The target is the core-binding (CB) domain of the tyrosine recombinase XerC from Stutzerimonas stutzeri.

Target sequence: MQNELDAYFEYLRSARQLSGHSLDAYRRDLDKVLTYCERERIAGWRDLQGRHLRHLIAEQHRQGQSSRSLARLLSSVRGLYRYLN

Starting nanobody, numbered sequentially along the chain: QVQLQESGGGLVQAGGSLRLSCAASGQTFSINNMGWFRQAPGKEREFVALIEWLLGGTYYADSVQGRFTISRDNAETTVYLQMNSLKPEDTAVYYCAASGSLSSRRPESYDYWGQGTQVTVSS

The two are predicted to dock like this:
Amino acid sequence: MQNELDAYFEYLRSARQLSGHSLDAYRRDLDKVLTYCERERIAGWRDLQGRHLRHLIAEQHRQGQSSRSLARLLSSVRGLYRYLN
Amino acid sequence: QVQLQESGGGLVQAGGSLRLSCAASGQTFSINNMGWFRQAPGKEREFVALIEWLLGGTYYADSVQGRFTISRDNAETTVYLQMNSLKPEDTAVYYCAASGSLSSRRPESYDYWGQGTQVTVSS
């Protein structure tokens, strides 16, 4: 999981010329997903299911994350999966 | 357990239109994306279109972009493929597929498959 994530951020940095501030935000979002996967013993990005992501979103919401932050988290995941596919 | 049933296939002249439907039944709450694949004789099954629930969005193979539209019924787990400007090369068996995974154009990522519906486009 970490190897694909590192490759994705290298792609974003080199090929898409995103700002460092944007990359930091996306990395923080995807690190939350990776931490969730480690806790729930989800071994690969292909093993992550919609129910898992819904569960993570619900946890983040209960912990006080704003609707804007949750929407950004979903956008970060969508960007990763567009890259992986 | 999810069951998929396709309908709407048939014979149509080039330039015509068809609308395919795929109804899902069973434990449909586990589905996060549904899509269409097609297989012509002697060829491998190829991706056509998908629609995803949680991440949102629709995705199309380059060969159908602008001609085909995937949509879903909000009230039921039913997906539609509107096929316009049909060409003889669109002739294939069209399969509906569903998965709980986030999103994938790869057939091996799909857990549930319909039996297929034949689409034949005559010149």

Every structure and binding outcome here is a computed prediction, and nothing has been measured.

## Candidate 1

Is G100P/S109E predicted to improve, impair or maintain binding relative to the starting design, our first incumbent?

Result: It likely impairs binding, and the incumbent stays.

In the nanobody's CDR3, Gly100 makes a backbone-to-backbone hydrogen bond with target Gly50, while Ser109 grazes target Arg46. The candidate has no reliable pose. Proline lacks a backbone NH and may disrupt that bond, though the replacements are not tested separately.

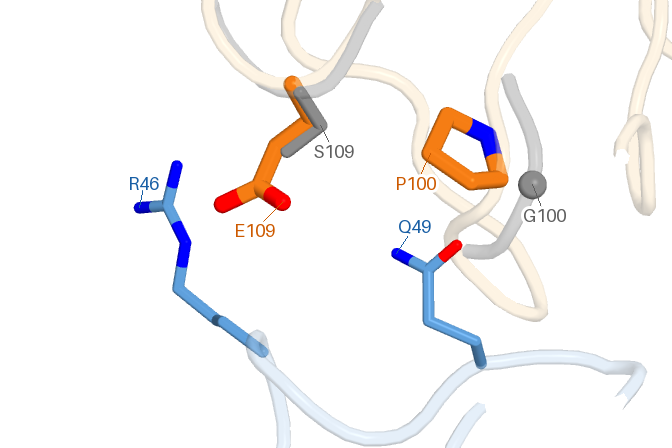
G100P/S109E laid onto the earlier pose near target Arg46 and Gln49, with old side chains gray, new ones orange and target residues blue. In every panel, a dashed line is a polar contact in that particular model; some don't hold up in repeat predictions, and the text doesn't count them.

## Candidate 2

Is the predicted effect of S30D/S101R on affinity enhancing, neutral or detrimental?

Result: Strongly enhancing. This becomes the incumbent.

Ser101 only brushes target Leu48 and Gln49, whereas the longer Arg101 hydrogen-bonds to the backbone of target Arg46. In CDR1, Asp30 comes just within reach of target Arg51, where serine had no lasting contact. The new bond and the complementary charge may both help.

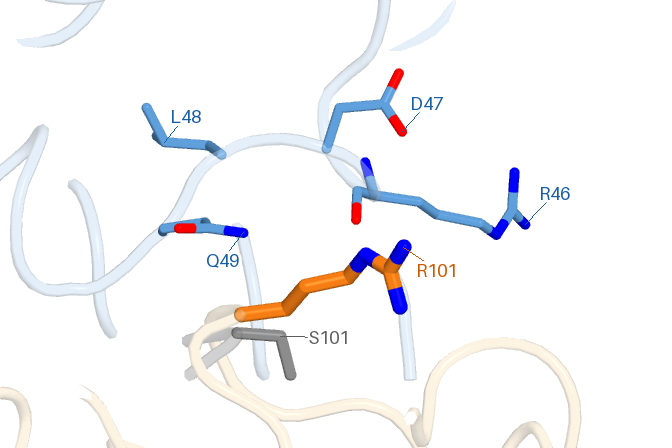
S101R beside target Arg46, Asp47, Leu48 and Gln49.

## Candidate 3

If R101H/R105K were built, would we expect it to outbind the incumbent?

Result: Probably not; it would fall short.

His101 keeps the bond to the target's Arg46 backbone, so that bond alone does not secure the outcome. In CDR3, Arg105 rests against target Asn85, which Lys105 hardly reaches. Losing either arginine's broad, flat tip could matter.

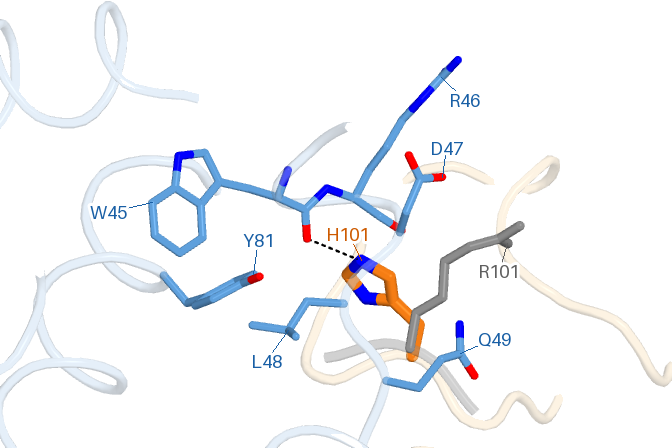
R101H near target Arg46, Leu48, Gln49 and Tyr81.

## Candidate 4

Does L54Y/G100L strengthen or weaken the predicted complex?

Result: It weakens it.

Leu54 in CDR2 nestles against Gly50, Leu53 and Arg54 of a target helix; the bulkier tyrosine keeps only Arg54. Leu100 preserves the backbone bond and adds contact with target Gln49. Binder Asp30 gains a salt bridge to target Arg54, but binder Arg101 and Ser103 lose hydrogen bonds, suggesting that CDR3 sits less well.

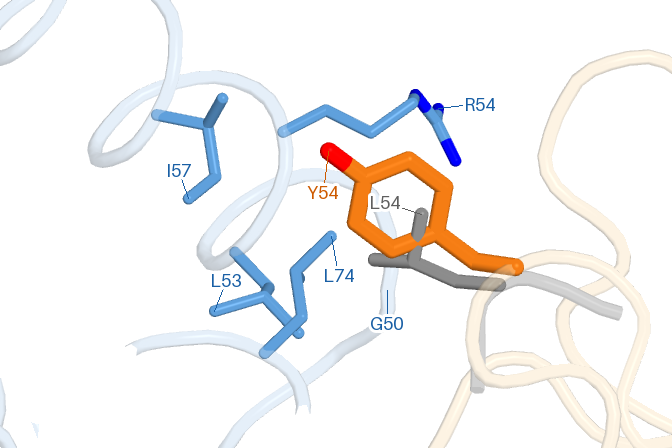
L54Y against target Gly50, Leu53 and Arg54.

## Candidate 5

We need predicted binding at least as good as the incumbent's. Does L102Y/S103L clear that bar?

Result: No, it falls far short.

Leu102 in CDR3 lies among target Leu48, Gln49, Leu53 and Tyr81, and Ser103 hydrogen-bonds to target Asn85. No dependable pose emerges for the candidate. Tyrosine may overfill the largely hydrophobic site, and leucine lacks serine's hydroxyl.

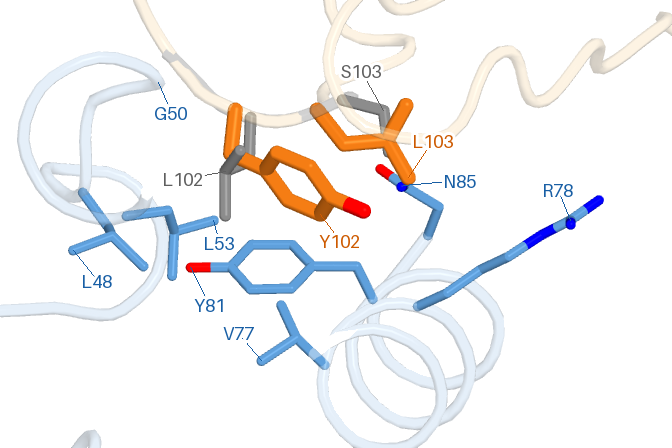
L102Y/S103L near target Leu48, Leu53, Tyr81 and Asn85.

## Candidate 6

Should we expect F29Y/R105H to improve, impair or maintain binding?

Result: It likely impairs binding.

Phe29 in CDR1 skims target Arg54, and Tyr29 loses even that. His105 lies against target Asn85 just as arginine does. These small differences do not explain the decline.

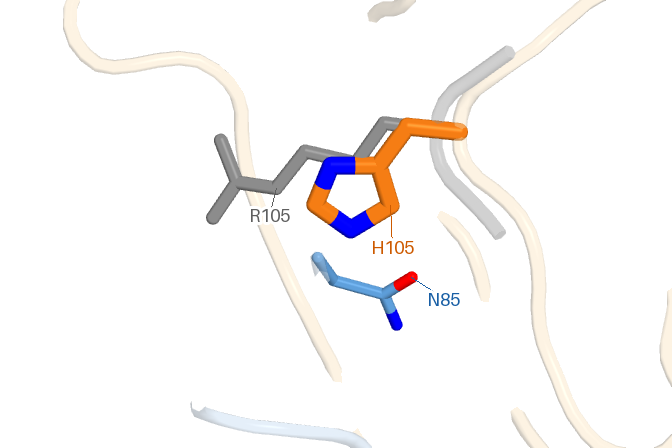
R105H beside target Asn85.

## Candidate 7

How would you classify the predicted effect of R105S/R106F: enhancing, neutral or detrimental?

Result: Detrimental.

Arg106 in CDR3 lies against target Arg46 despite their like charges. Phenylalanine keeps the contact and removes the repulsion, but the short Ser105 largely lets go of target Asn85. Any electrostatic relief seems too small to offset the pair's costs.

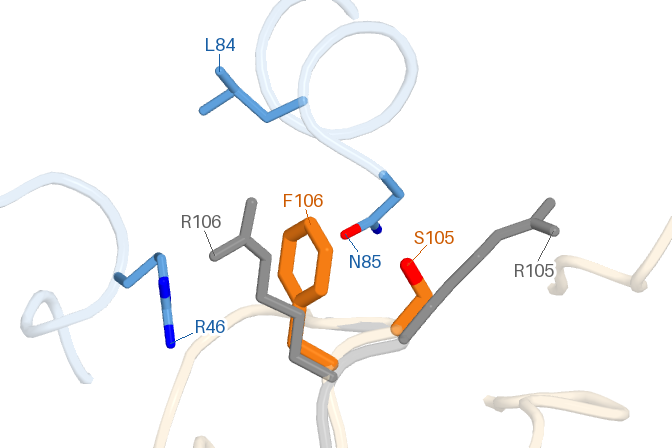
R105S/R106F near target Arg46, Leu84 and Asn85.

## Candidate 8

Would R101L/R106N, once built, be expected to beat the incumbent?

Result: Probably not; it would fall well short.

Both binder arginines engage target Arg46, and the candidate cannot be placed with confidence. Leucine's side chain cannot hydrogen-bond, and asparagine offers less packing surface, so this end of the interface plausibly loses its hold.

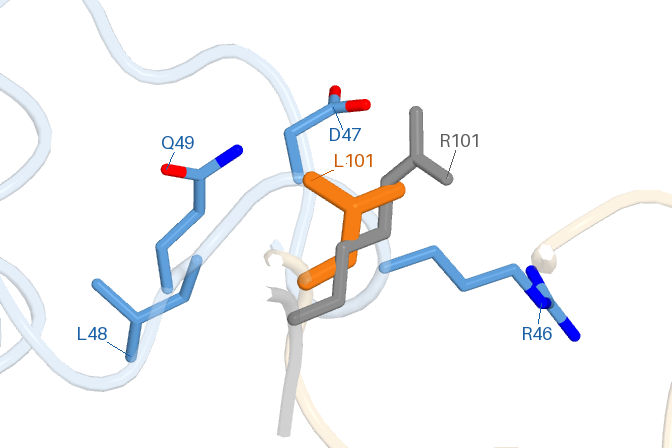
R101L laid onto the earlier pose beside target Arg46, Asp47, Leu48 and Gln49.

## Candidate 9

Is N32W/L55N predicted to strengthen or weaken the complex?

Result: It weakens it greatly.

Leu55 in CDR2 covers target Val77 and Arg78 and bonds to Arg78 through its backbone. Polar Asn55 retains only the Arg78 packing. In CDR1, Asn32 touches target Gly50; Trp32 also reaches target Leu53, while binder Leu54 loses all its packing. CDR2 appears displaced, and new contacts from binder Phe29, Asp30 and Ser104 do not compensate.

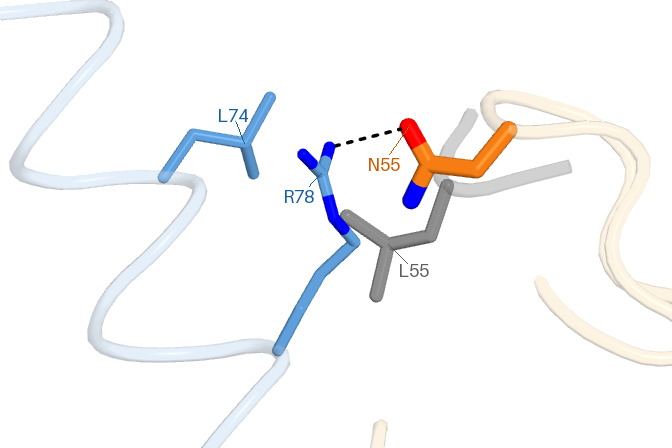
L55N near target Leu74 and Arg78, with the old binder laid onto the new pose.

## Candidate 10

Does L55I/S109A meet the standard of the incumbent's predicted binding?

Result: Yes, it roughly matches it, but is not carried forward.

Ile55 keeps leucine's packing and backbone bond and adds target Tyr81, suggesting that a similar branched hydrophobe suits this patch. Neither serine nor alanine at binder position 109 makes a steady contact.

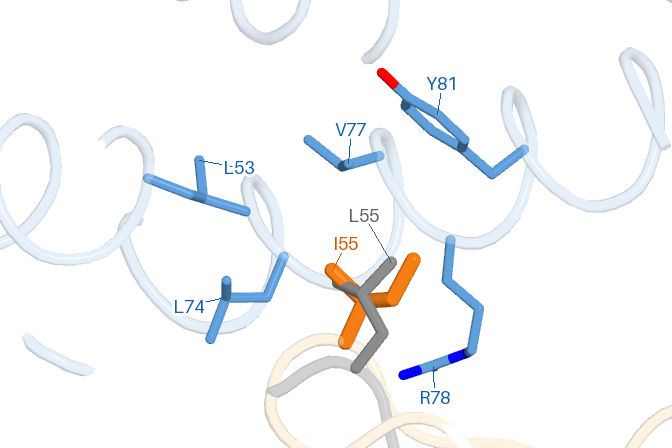
L55I against target Val77, Arg78 and Tyr81.

## Candidate 11

What is your estimate for N32D/L54F: improved, impaired or maintained binding?

Result: Likely much impaired.

Asp32 still touches target Gly50, but brings a charge where there was none. Phe54 keeps target Leu53 and Arg54 and trades Gly50 for Leu74. Glycine leaves a hollow on a helix surface, which leucine may fill better than either aromatic ring tried.

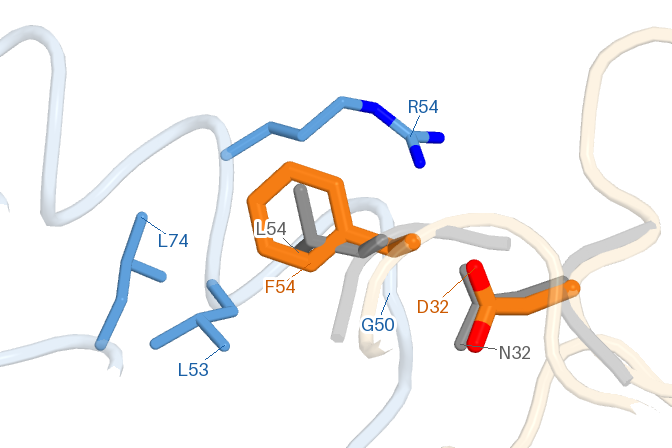
N32D/L54F near target Gly50, Leu53, Arg54 and Leu74.

## Candidate 12

Is L54N/L55M enhancing, neutral or detrimental for predicted affinity?

Result: Severely detrimental.

Asn54 exchanges leucine's packing for a hydrogen bond to the target's Gly50 backbone. Met55 covers target Val77, Arg78 and Tyr81 but loses the backbone bond, and binder Arg106 slips off target Arg46. One polar bond seems a poor substitute for buried hydrophobic surface.

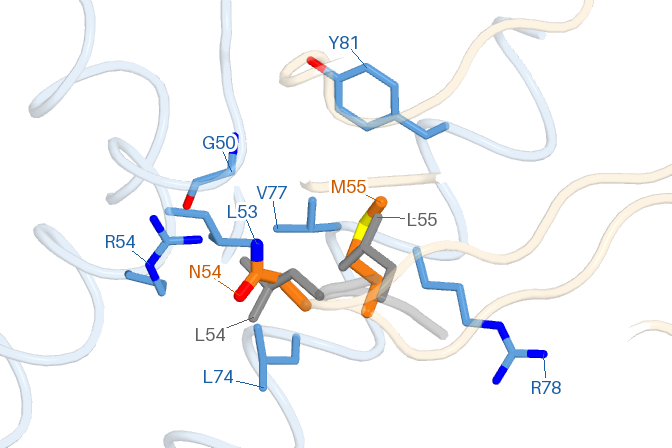
L54N/L55M near target Gly50, Leu53, Val77, Arg78 and Tyr81.

## Candidate 13

Suppose we built G57S/S109D. Is it predicted to outdo the incumbent?

Result: Most likely, yes. It becomes the incumbent.

Neither original residue holds the target. Now Asp109 forms a salt bridge with target Arg46, perhaps offsetting the positive charge of binder Arg106. In CDR2, Ser57 brushes target Arg78, and Tyr59 gains a hydrogen bond to the target's Arg82 backbone. Either replacement could contribute.

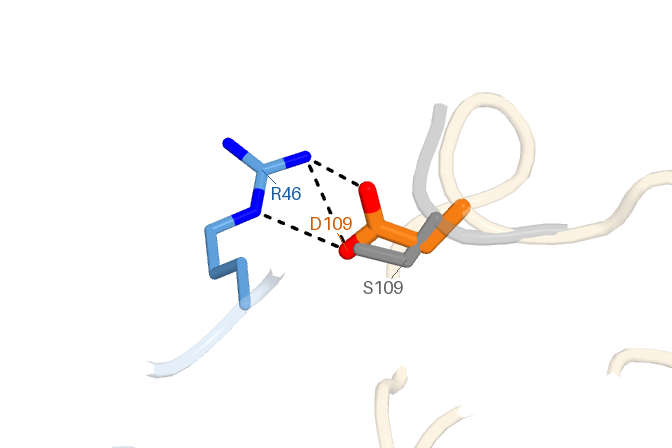
S109D beside target Arg46.

## Candidate 14

Does Y59I make the modelled complex stronger or weaker?

Result: Neither, and the incumbent keeps its tyrosine.

Binder Tyr59 rests on target Arg82 and Asn85 and bonds to the Arg82 backbone. Isoleucine only skims both. Since the replacement comes alone, we can infer that these contacts contribute little on balance.

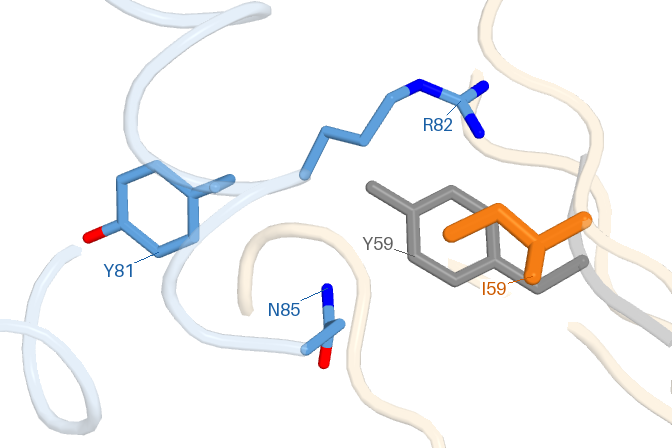
Y59I near target Tyr81, Arg82 and Asn85.

## Candidate 15

Is E52D predicted to bind at least as well as the incumbent?

Result: Yes, and it surpasses it, becoming the new incumbent.

Neither glutamate nor aspartate at this CDR2 position steadily touches the target, and binder Ser103 even loses a hydrogen bond to target Asn85. The contacts do not explain the gain; the shorter side chain might help the loop settle.

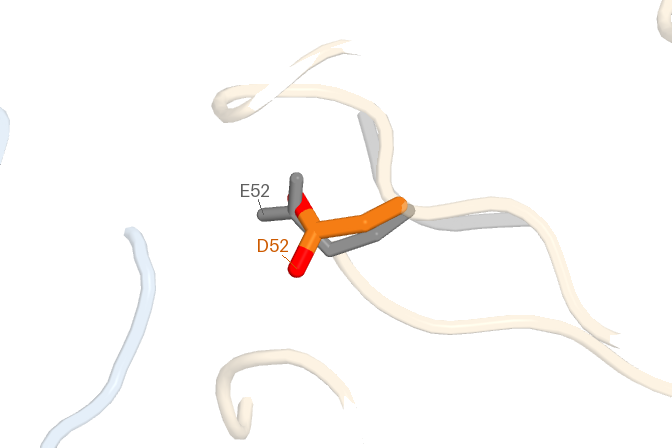
E52D, with no target residue close enough to be drawn.

## Candidate 16

Do you expect F29S/L55F to improve, impair or maintain binding?

Result: It likely impairs binding.

Ser29 gives up a faint contact with target Arg54. Phe55 covers target Val77, Arg78 and Tyr81, as Leu55 now does, but loses the backbone bond. Binder Leu54 leaves target Gly50, and binder Tyr59 loses its bonds to the target backbone. The larger ring may push CDR2 out of position.

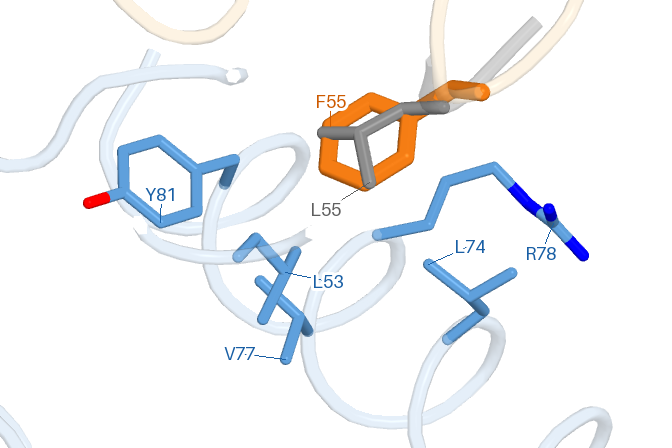
L55F against target Val77, Arg78 and Tyr81.

## Candidate 17

Where does the predicted effect of L54I/R101S belong: enhancing, neutral or detrimental?

Result: Detrimental.

Ile54, branched closer to its backbone, keeps target Leu53 and Arg54 but misses Gly50. Returning to Ser101 gives up the bond to the target's Arg46 backbone, and binder Tyr59 loses one to the target's Tyr81 backbone. Both replacements plausibly cost something.

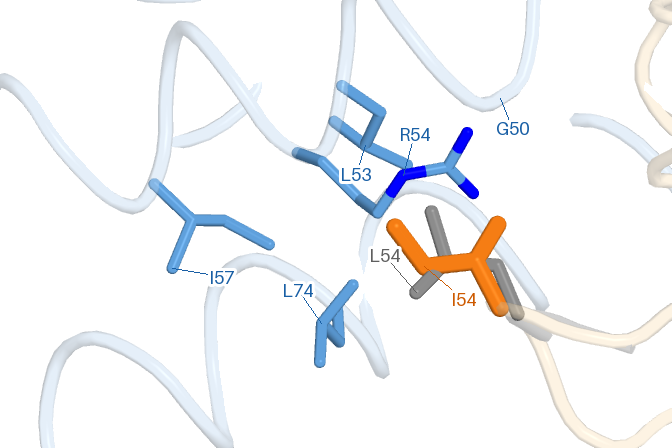
L54I near target Gly50, Leu53 and Arg54.

## Candidate 18

If S57N/D109E were made, would we predict tighter binding than the incumbent's?

Result: Probably not; it would fall short.

Asn57 leans on target Arg78, which serine only brushes. Glu109 keeps the salt bridge and adds packing against target Arg46. The added contact leaves the decline unexplained, although glutamate's extra flexibility may carry a cost.

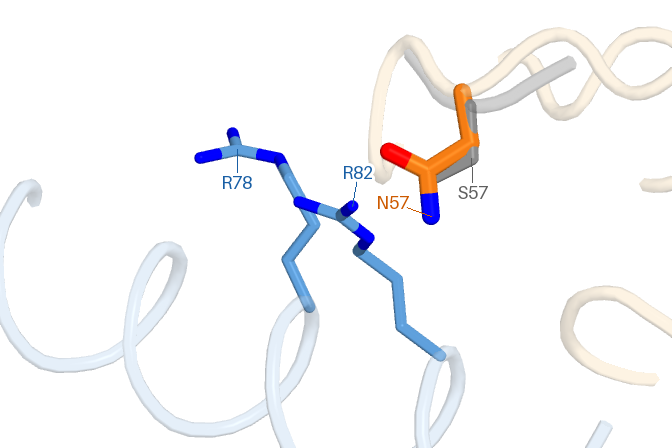
S57N near target Arg78 and Arg82.

## The final design

The best design is candidate 15, carrying S30D/E52D/G57S/S101R/S109D. It has a confidently modelled interface and is predicted to bind far better than the start.

Final sequence: QVQLQESGGGLVQAGGSLRLSCAASGQTFDINNMGWFRQAPGKEREFVALIDWLLGSTYYADSVQGRFTISRDNAETTVYLQMNSLKPEDTAVYYCAASGRLSSRRPEDYDYWGQGTQVTVSS

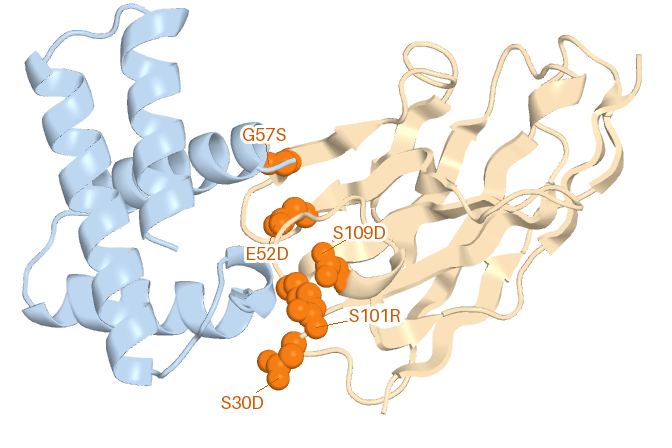
The final complex, with the target pale blue, the binder pale orange and side chains that differ from the start as orange spheres.

So what does this target want? The predictions favor a core of branched aliphatic side chains: binder Leu54 against target Gly50, Leu53 and Arg54; leucine or isoleucine at binder position 55 over target Val77, Arg78 and Tyr81; and binder Leu102 among target Leu48, Leu53 and Tyr81. Binder Gly100, Leu102 and Ser103 add backbone hydrogen bonds to target Gly50, Leu48 and Asn85.

Around this core, they favor aspartates at binder positions 30 and 109, facing target Arg54 and Arg46, and binder Arg101 reaching the target's Arg46 backbone. They also favor Asp52 and retaining Asn32, Arg105 and Arg106 in the binder, while position 59 tolerates isoleucine.

They disfavor aromatic rings at binder positions 54, 55 and 102, asparagine at 54 or 55, and proline at 100, although each of these warnings rests on paired replacements.